# Design review: a minibinder against RCG24640

The binder covers a surface of β-strands and adjoining loops on RCG24640, isoform CRA_c. Leucine, isoleucine and phenylalanine side chains lie exposed there, among polar and charged groups. The binder is a helical protein of 69 residues that meets this surface mainly through its first two helices.

Target sequence: MVKLTAELIEQAAQYTNAVRDRELDLRGYKIPVIENLGATLDQFDAIDFSDNEIRKLDGFPLLRRLKTLLVNNNRICRIGEGLDQALPCLTELILTNNSLVELGDLDPLASLKSLTYLSILRNPVTNKKHYRLYVIYKVPQVRVLDFQKVKLKVSIAHCCEASQSWPLLSLPGFLKLAY

Starting binder: GERLAQEELRHVLGQIIGSDDSDEEKQENARIAMRHYLRYVPGYDFDGVVADLAPPYQQIYRDVKRELQ

Predicted structure:
């Protein structure tokens, strides 16, 4: 287990990635907790936390510039409330191969108004009945879910069968995603 | 590392190609996935992952590689 310190952040690789974003590379350090990211001085468009041992997606200071967060291959089982306040411009969140289990565990993502690309592949929650419809309903701003563009072709009967507690989406937004 | 990223892209493409989507939708989604994985630095080699796929997917891979150079 390696504590995420300001020194580690300074020593980690920092570069301009293939899409011309400034990226902080924190892959493979066995980090258990996100903390001390104020030391980045909000100078990065992307942070890669892949291949660590993080359990909770929280602990972020205000990072106005951050738009891409890669957290593949961690142990994330909880997403913090108030993530939108810390990461107001977050556009891409990749949580592939983590430990999110219940559909309700995804609810905090609803507040991320800029969130466009989301992957939750290889999390236990993807095996839940109607998982994809749940995420599309709960996080309607997402345009690409699990590397597949969101399509919202849902009959009234299909929607009612999937969840009787889920309100029917407004028709313009619903059809816009499907067409 | 590189091996893990190769395994991830293989899994993602398997999900996309095995879906009920049209061929055009599958190709668009494959492009999205390939673009994501080809953005990493240092660049990883995914030639082996794509080599067994139908020709349209191999062409998409070559196109995305060219775009990101």
């Amino acid at each position: 287990m390696v504590k995420l310190t300001a020194e580690l952040i300074e020593q980690a690789a920092q570069y301009t990635n293939a899409v011309r974003d400034r990226e902080l590379d924190l892959r493979g350090y066995k980090i258990p907790v996100i903390e001390n990211l104020g030391a980045t001085l909000d100078q990065f468009d992307a942070i890669d936390f892949s291949d660590n041992e993080i359990r909770k997606l929280d602990g972020f200071p205000l990072l106005r510039r951050l738009k891409t967060l890669l957290v593949n291959n961690n142990r994330i089982c909880r997403i913090g409330e108030g993530l939108d306040q810390a990461l107001p411009c977050l556009t891409e969140l990749i949580l592939t191969n983590n430990s999110l289990v219940e559909l309700g565990d995804l609810d905090p993502l609803a507040s991320l108004k800029s969130l466009t690309y989301l992957s939750i592949l290889r999390n236990p929650v993807t095996n839940k009945k109607h998982y994809r419809l749940y995420v599309i309903y709960k996080v309607p701003q997402v345009r690409v879910l699990d590397f597949q563009k969101v399509k919202l072709k849902v009959s009234i009967a299909h929607c009612c069968e999937a969840s009787q507690s889920w309100p029917l989406l407004s028709l313009p937004g619903f059809l816009k995603l499907a067409y | 590392g590189e091996r893990l990223a190769q395994e991830e892209l293989r899994h993602v493409l398997g999900q996309i190609i095995g879906s009920d989507d049209s061929d055009e939708e599958k190709q668009e989604n494959a492009r999205i996935a390939m673009r994501h994985y080809l953005r990493y630095v240092p660049g990883y080699d995914f030639d082996g992952v794509v080599a067994d796929l139908a020709p349209p997917y191999q062409q998409i891979y070559r196109d995305v590689k060219r775009e990101l150079q």

All structures and effects on binding here are a model's predictions, plausible but unmeasured. Each variant makes one change to the incumbent, the best binder so far, and is compared with it.

## 1. V41E

With V41E, computed binding goes down. In the loop after helix 2, valine rests against target Y15 while its backbone hydrogen-bonds to target R27. Glutamate trades these contacts for a salt bridge to R27, which apparently does not repay the loss.

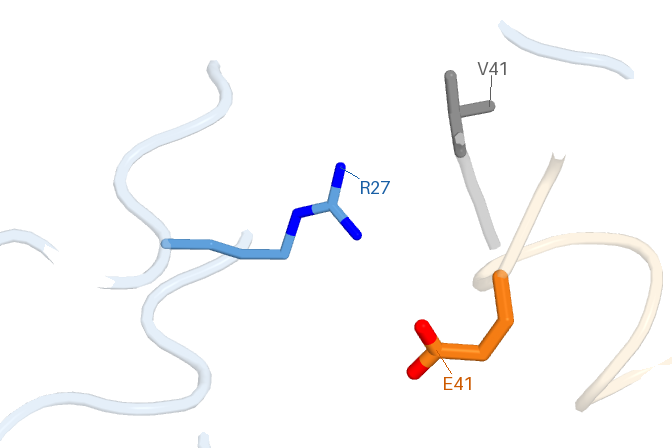
V41E near target R27, with the old binder laid onto the new pose, the old side chain gray, the new one orange and the target residue blue. The close-ups each come from a single predicted structure, whose polar contacts are dashed; the text follows the consensus of the predictions, so the two can differ.

## 2. A33L

A33L, in helix 2, lowers computed binding. Leucine touches target F147 as alanine does, but the surrounding packing changes: binder I32 gains contact with the ring and binder V12 loses it. The larger side chain probably crowds a closely fitted spot.

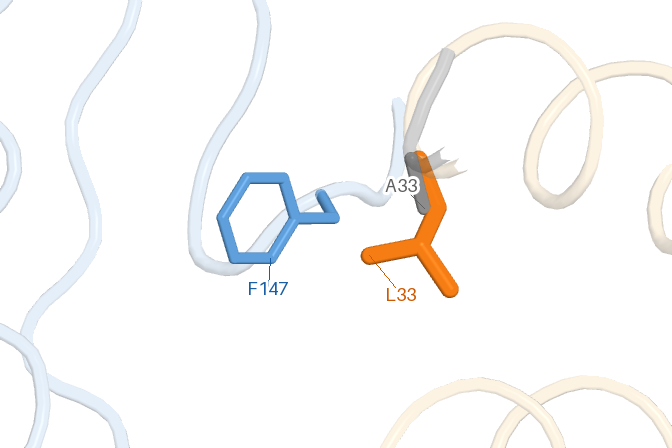
A33L beside target F147.

## 3. V12F

Computed binding falls sharply with V12F. Phenylalanine keeps valine's contacts with target L121 and F147, yet its helix 1 neighbours let go: E8 loses its hydrogen bond to target N73, and H11 leaves target R122. The bulky ring may wedge this helix away from the surface.

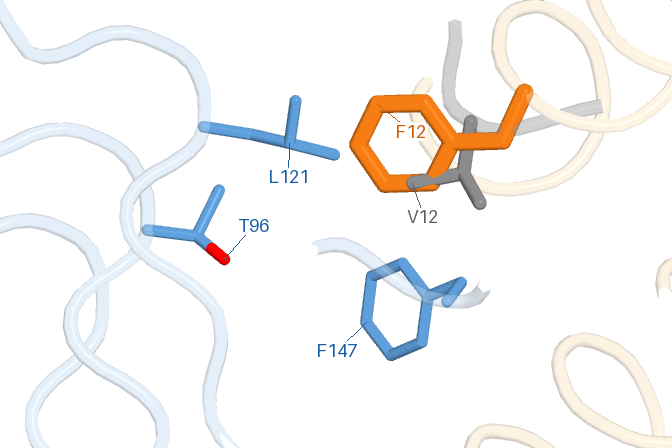
V12F with target T96, L121 and F147.

## 4. N29V

N29V sends computed binding far down. Asparagine, in helix 2, lies against target Q148 and hydrogen-bonds to the backbone of target K149. A valine side chain cannot make that bond, a plausible cause, although the variant cannot be placed reliably enough to describe its contacts.

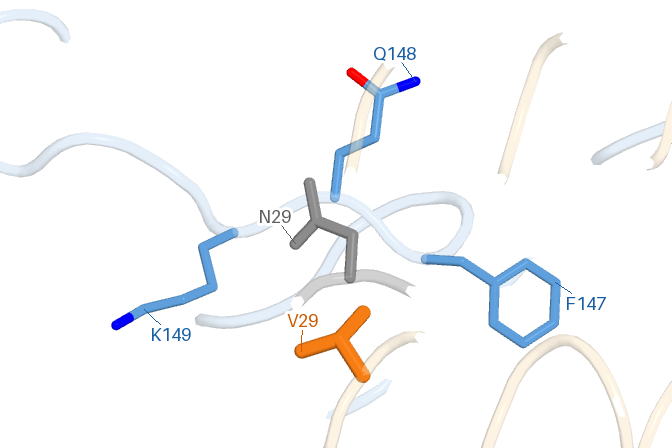
N29V with target F147, Q148 and K149.

## 5. S19T

With S19T, computed binding goes up, and this variant becomes the incumbent. Serine and threonine alike only graze target Q148 from the loop after helix 1, so the contacts do not explain the gain.

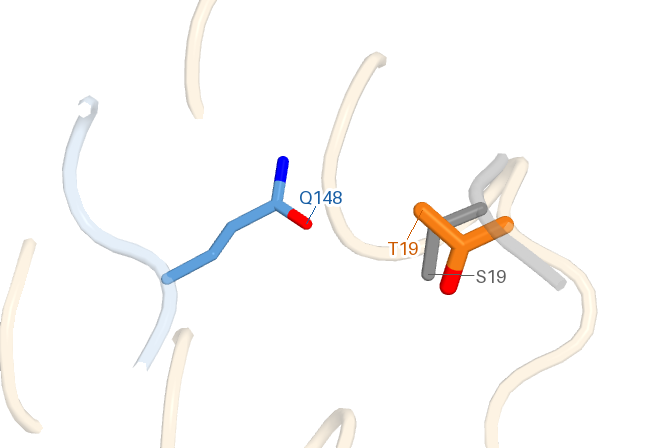
S19T near target Q148.

## 6. G1M

G1M takes computed binding down. The N-terminal glycine hydrogen-bonds through its backbone to target D51. Methionine instead leans on target R27 and D51, while binder Y40 gains a hydrogen bond to target E92. A flexible, nonpolar side chain may be a poor match for this charged patch.

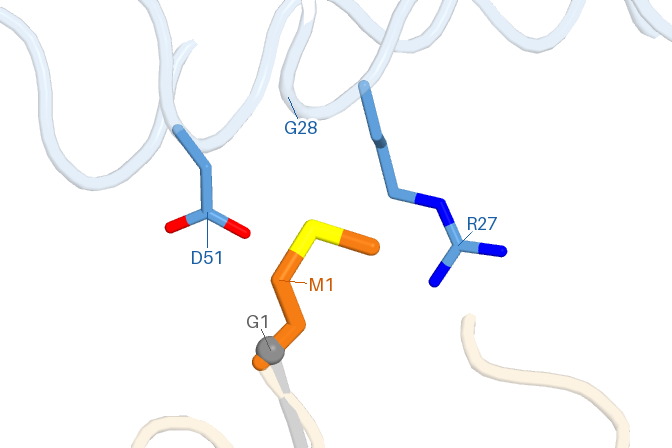
G1M with target R27, G28 and D51.

## 7. I32Y

Computed binding drops with I32Y. Isoleucine, in helix 2, contacts target V144 and K149. Tyrosine keeps V144, leaves K149, reaches target Y117 and F147, and hydrogen-bonds to target E92, while binder I16 parts from target Q148. Accommodating the ring perhaps costs more than its new contacts return.

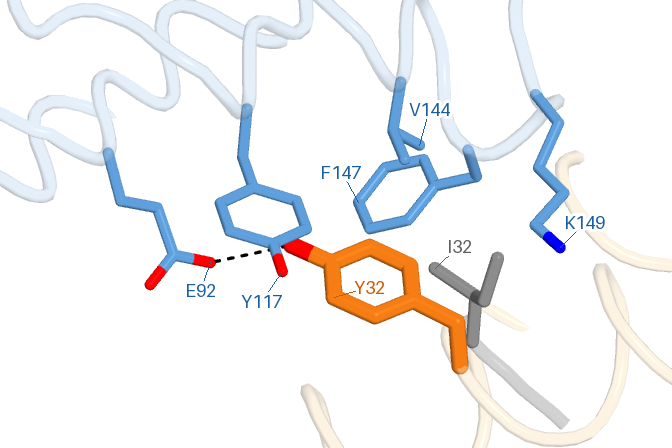
I32Y among target E92, Y117, V144, F147 and K149.

## 8. R39I

R39I raises computed binding and joins S19T in the incumbent. Near the end of helix 2, isoleucine keeps arginine's contact with target V19 but gives up the salt bridge to target E92. Hydrogen bonds from binder G1 to target D51 and binder Y44 to target R27 also disappear. A compact hydrophobic neighbour may suit V19 better, though the contacts alone do not account for the gain.

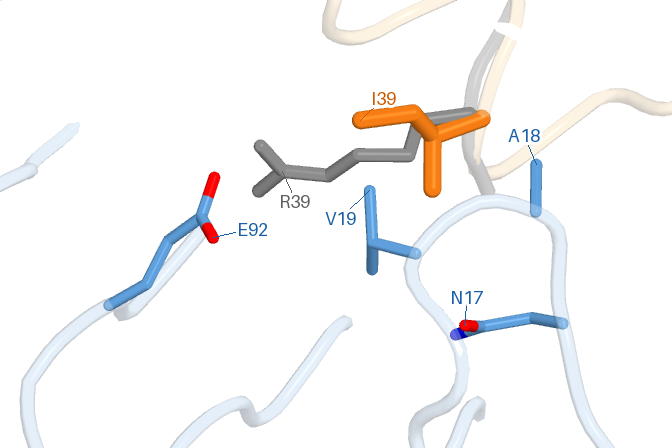
R39I with target N17, A18, V19 and E92.

## 9. N29S

With N29S, computed binding goes down. Serine still touches target Q148 but lacks the hydrogen bond to the target K149 backbone, and binder E25 loses its salt bridge to target K151. Taken with the valine variant, this suggests that the position needs asparagine's reach as well as its polarity.

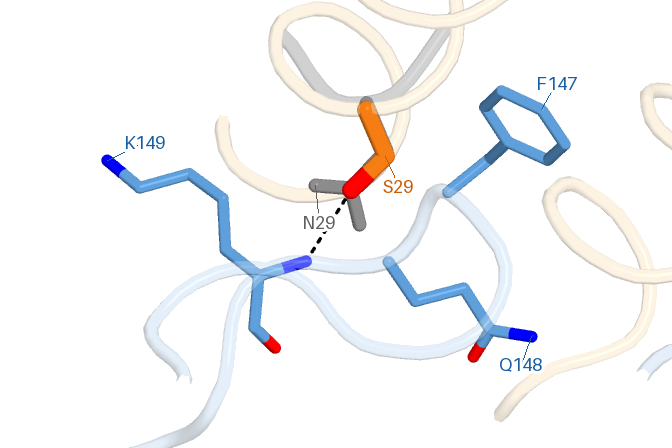
N29S beside target F147, Q148 and K149.

## 10. H36G

H36G brings a steep fall in computed binding. From helix 2, histidine hydrogen-bonds to target E92 and fits against target I94 and F147, whereas glycine only brushes target Y117 and F147. The binder shifts: its V12 leaves F147, its E25 loses target K151, its E8 swaps target N73 for a salt bridge with target R122, and its Y40 backbone bonds to target N72. Histidine seems to set the binder's position, and glycine may also loosen the helix.

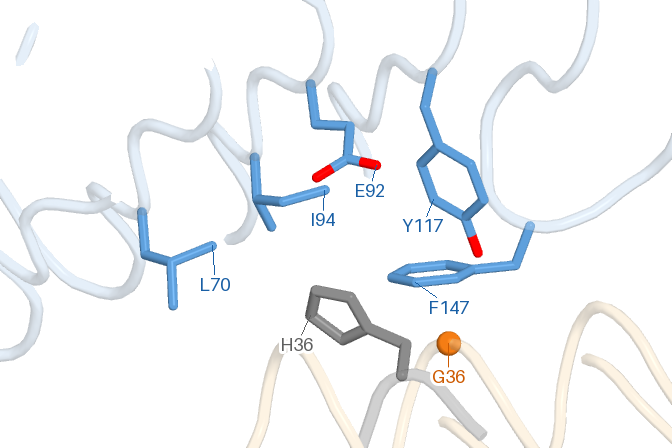
H36G with target L70, E92, I94, Y117 and F147.

## 11. Y40G

Computed binding declines with Y40G. In the incumbent, this helix 2 tyrosine covers T68 and L70 on the target's strands; glycine hardly reaches target E23. Binder G1 and Y44 regain their hydrogen bonds, but the lost aromatic packing probably matters more.

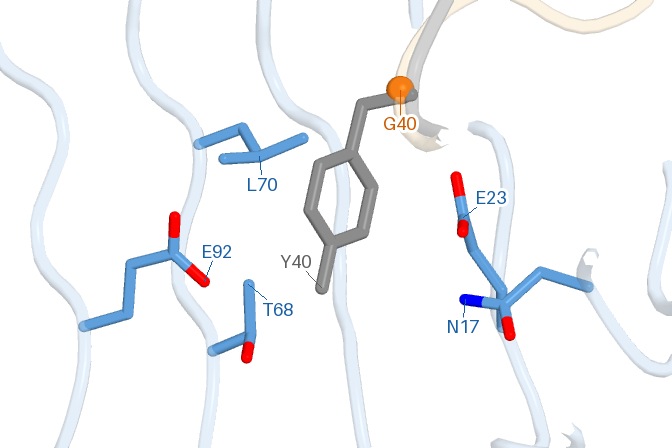
Y40G with target N17, E23, T68, L70 and E92.

## 12. L68S

L68S moves computed binding down. Leucine, in helix 4, only skims target A18 and V19. Serine skims A18 alone, and binder I39 now settles against A18. These marginal contacts explain little; leucine may instead support the binder's own fold.

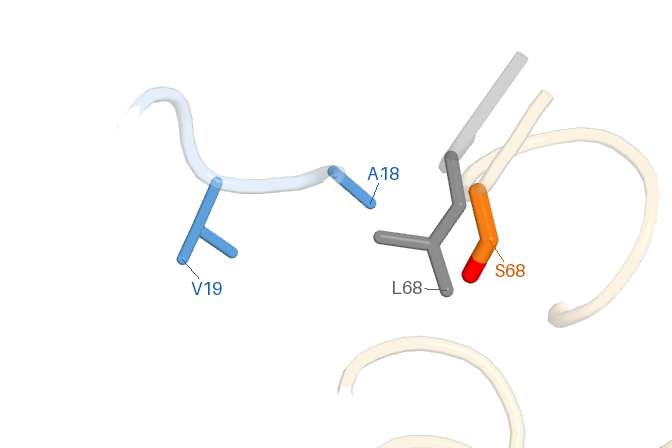
L68S near target A18 and V19.

## 13. H36Q

With H36Q, computed binding drops. Glutamine holds on to target F147 but loses the hydrogen bond to target E92 and the contact with target I94. Binder Y40 bonds to E92 instead, and binder G1 and Y44 recover their hydrogen bonds, without making up the difference. Histidine's ring appears to combine polar bonding and flat packing in a way that neither glutamine nor glycine reproduces.

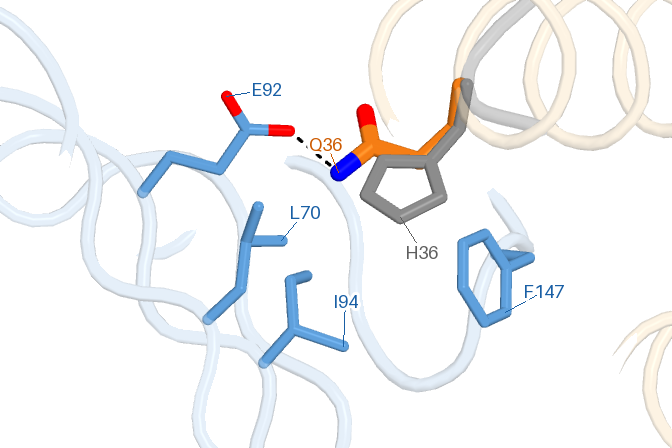
H36Q with target L70, E92, I94 and F147.

## 14. E8N

Computed binding goes up with E8N, and the change is carried forward. Glutamate, in helix 1, hydrogen-bonds to target N73. Asparagine keeps that partner, also bonds to target R122 and sits against target T96. Binder H11 now reaches target L121, and the hydrogen bonds of binder G1 and Y44 return. The shorter, neutral side chain may let helix 1 seat more closely.

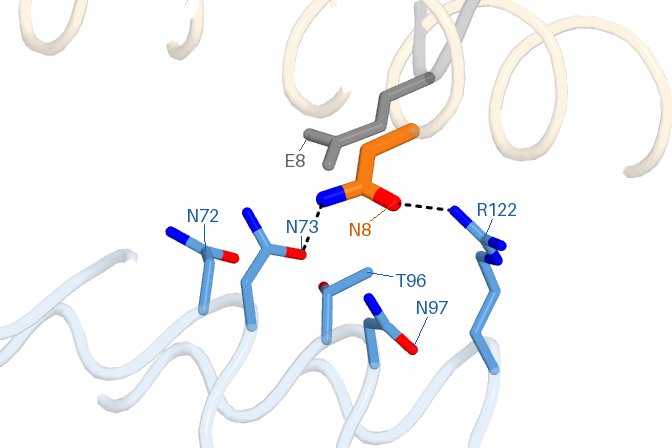
E8N among target N72, N73, T96, N97 and R122.

## 15. D21N

D21N leaves computed binding about level, so the incumbent stays. In the loop before helix 2, a salt bridge to target K151 becomes a hydrogen bond. The charge seems dispensable here, perhaps because binder E25 also pairs with that lysine.

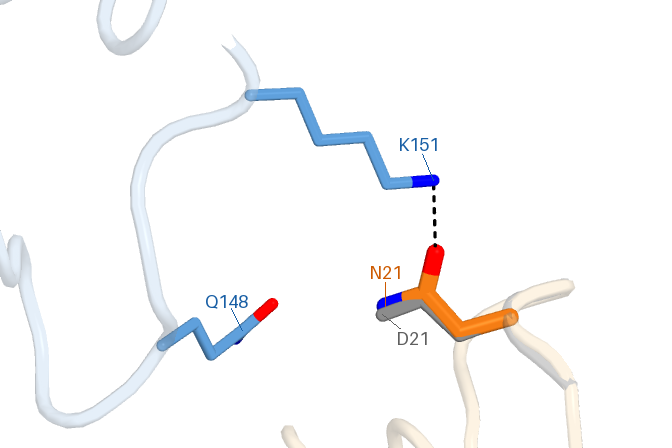
D21N with target Q148 and K151.

## 16. I32A

Computed binding holds roughly steady with I32A, which is not kept. In the incumbent, isoleucine touches target K149; alanine makes no consistent target contact. Binder Q15 gains target L121, while binder I16 loses target Q148. I32Y shares that loss, so tyrosine's bulk is the likelier reason for its penalty.

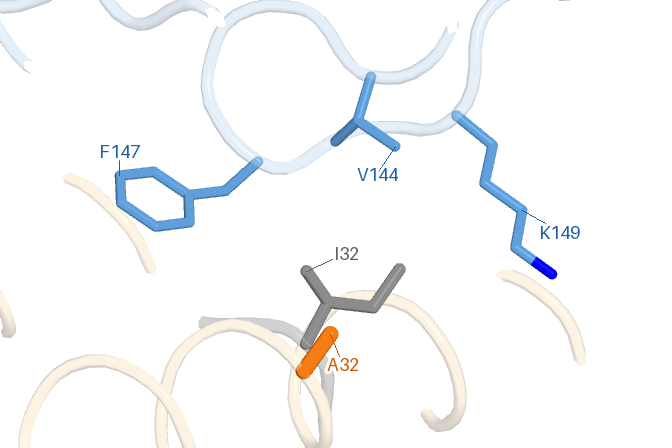
I32A with target V144, F147 and K149.

## 17. L4S

With L4S, computed binding is essentially unchanged, and leucine stays. Early in helix 1, packing against target N73 gives way to hydrogen bonds with target D51 and N73. At this polar edge, the exchange appears about even.

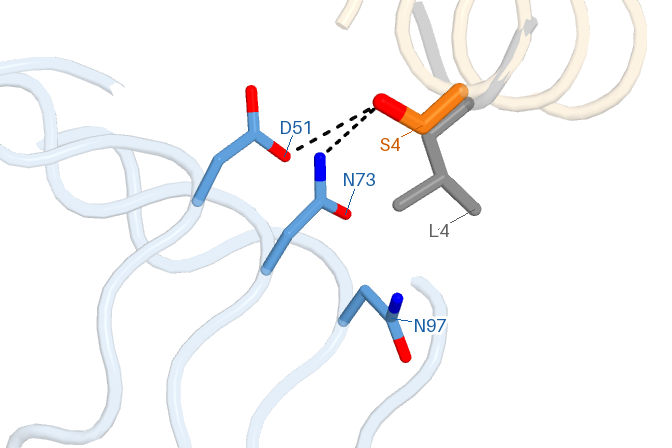
L4S with target D51, N73 and N97.

## The resulting design

The best design overall carries E8N, S19T and R39I. Its computed binding is far above that of the starting binder, and its interface is predicted with confidence.

Final binder: GERLAQENLRHVLGQIIGTDDSDEEKQENARIAMRHYLIYVPGYDFDGVVADLAPPYQQIYRDVKRELQ

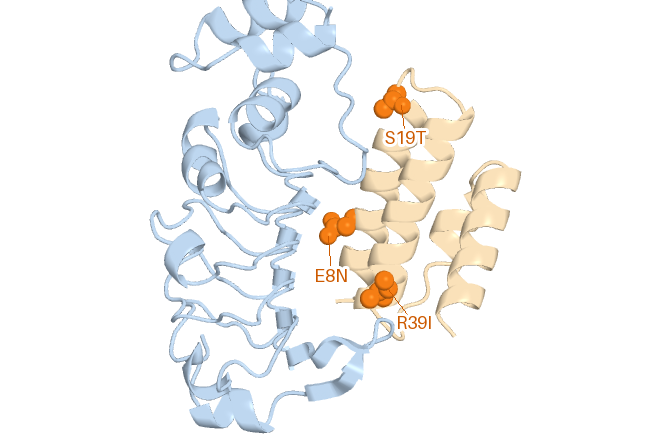
The whole final complex, with the target pale blue, the binder pale orange and the side chains from E8N, S19T and R39I as orange spheres.

## What this target wants

The predictions favor an interface carried by helix 2. There, binder N29 offers an amide to the target K149 backbone, binder H36 links target E92, I94 and F147 through a polar ring, and binder Y40 covers target T68 and L70. Around target F147, compact side chains are preferred: valine at binder position 12 and alanine at 33.

Elsewhere on the binder, the predictions favor a short, neutral amide at 8 and hydrophobic residues at 39 and 41. Glycine at 1, threonine at 19 and leucine at 68 also beat the alternatives tried, for less clear reasons. Positions 4, 21 and 32 tolerate serine, asparagine and alanine, respectively.

The changes to avoid are added bulk at binder positions 12, 32 and 33, loss of the side-chain hydrogen bonds at 29 and 36, and removal of the ring at 40. Salt bridges alone are a poor guide: at 21, 39 and 41, an uncharged residue is predicted to bind about as well or better.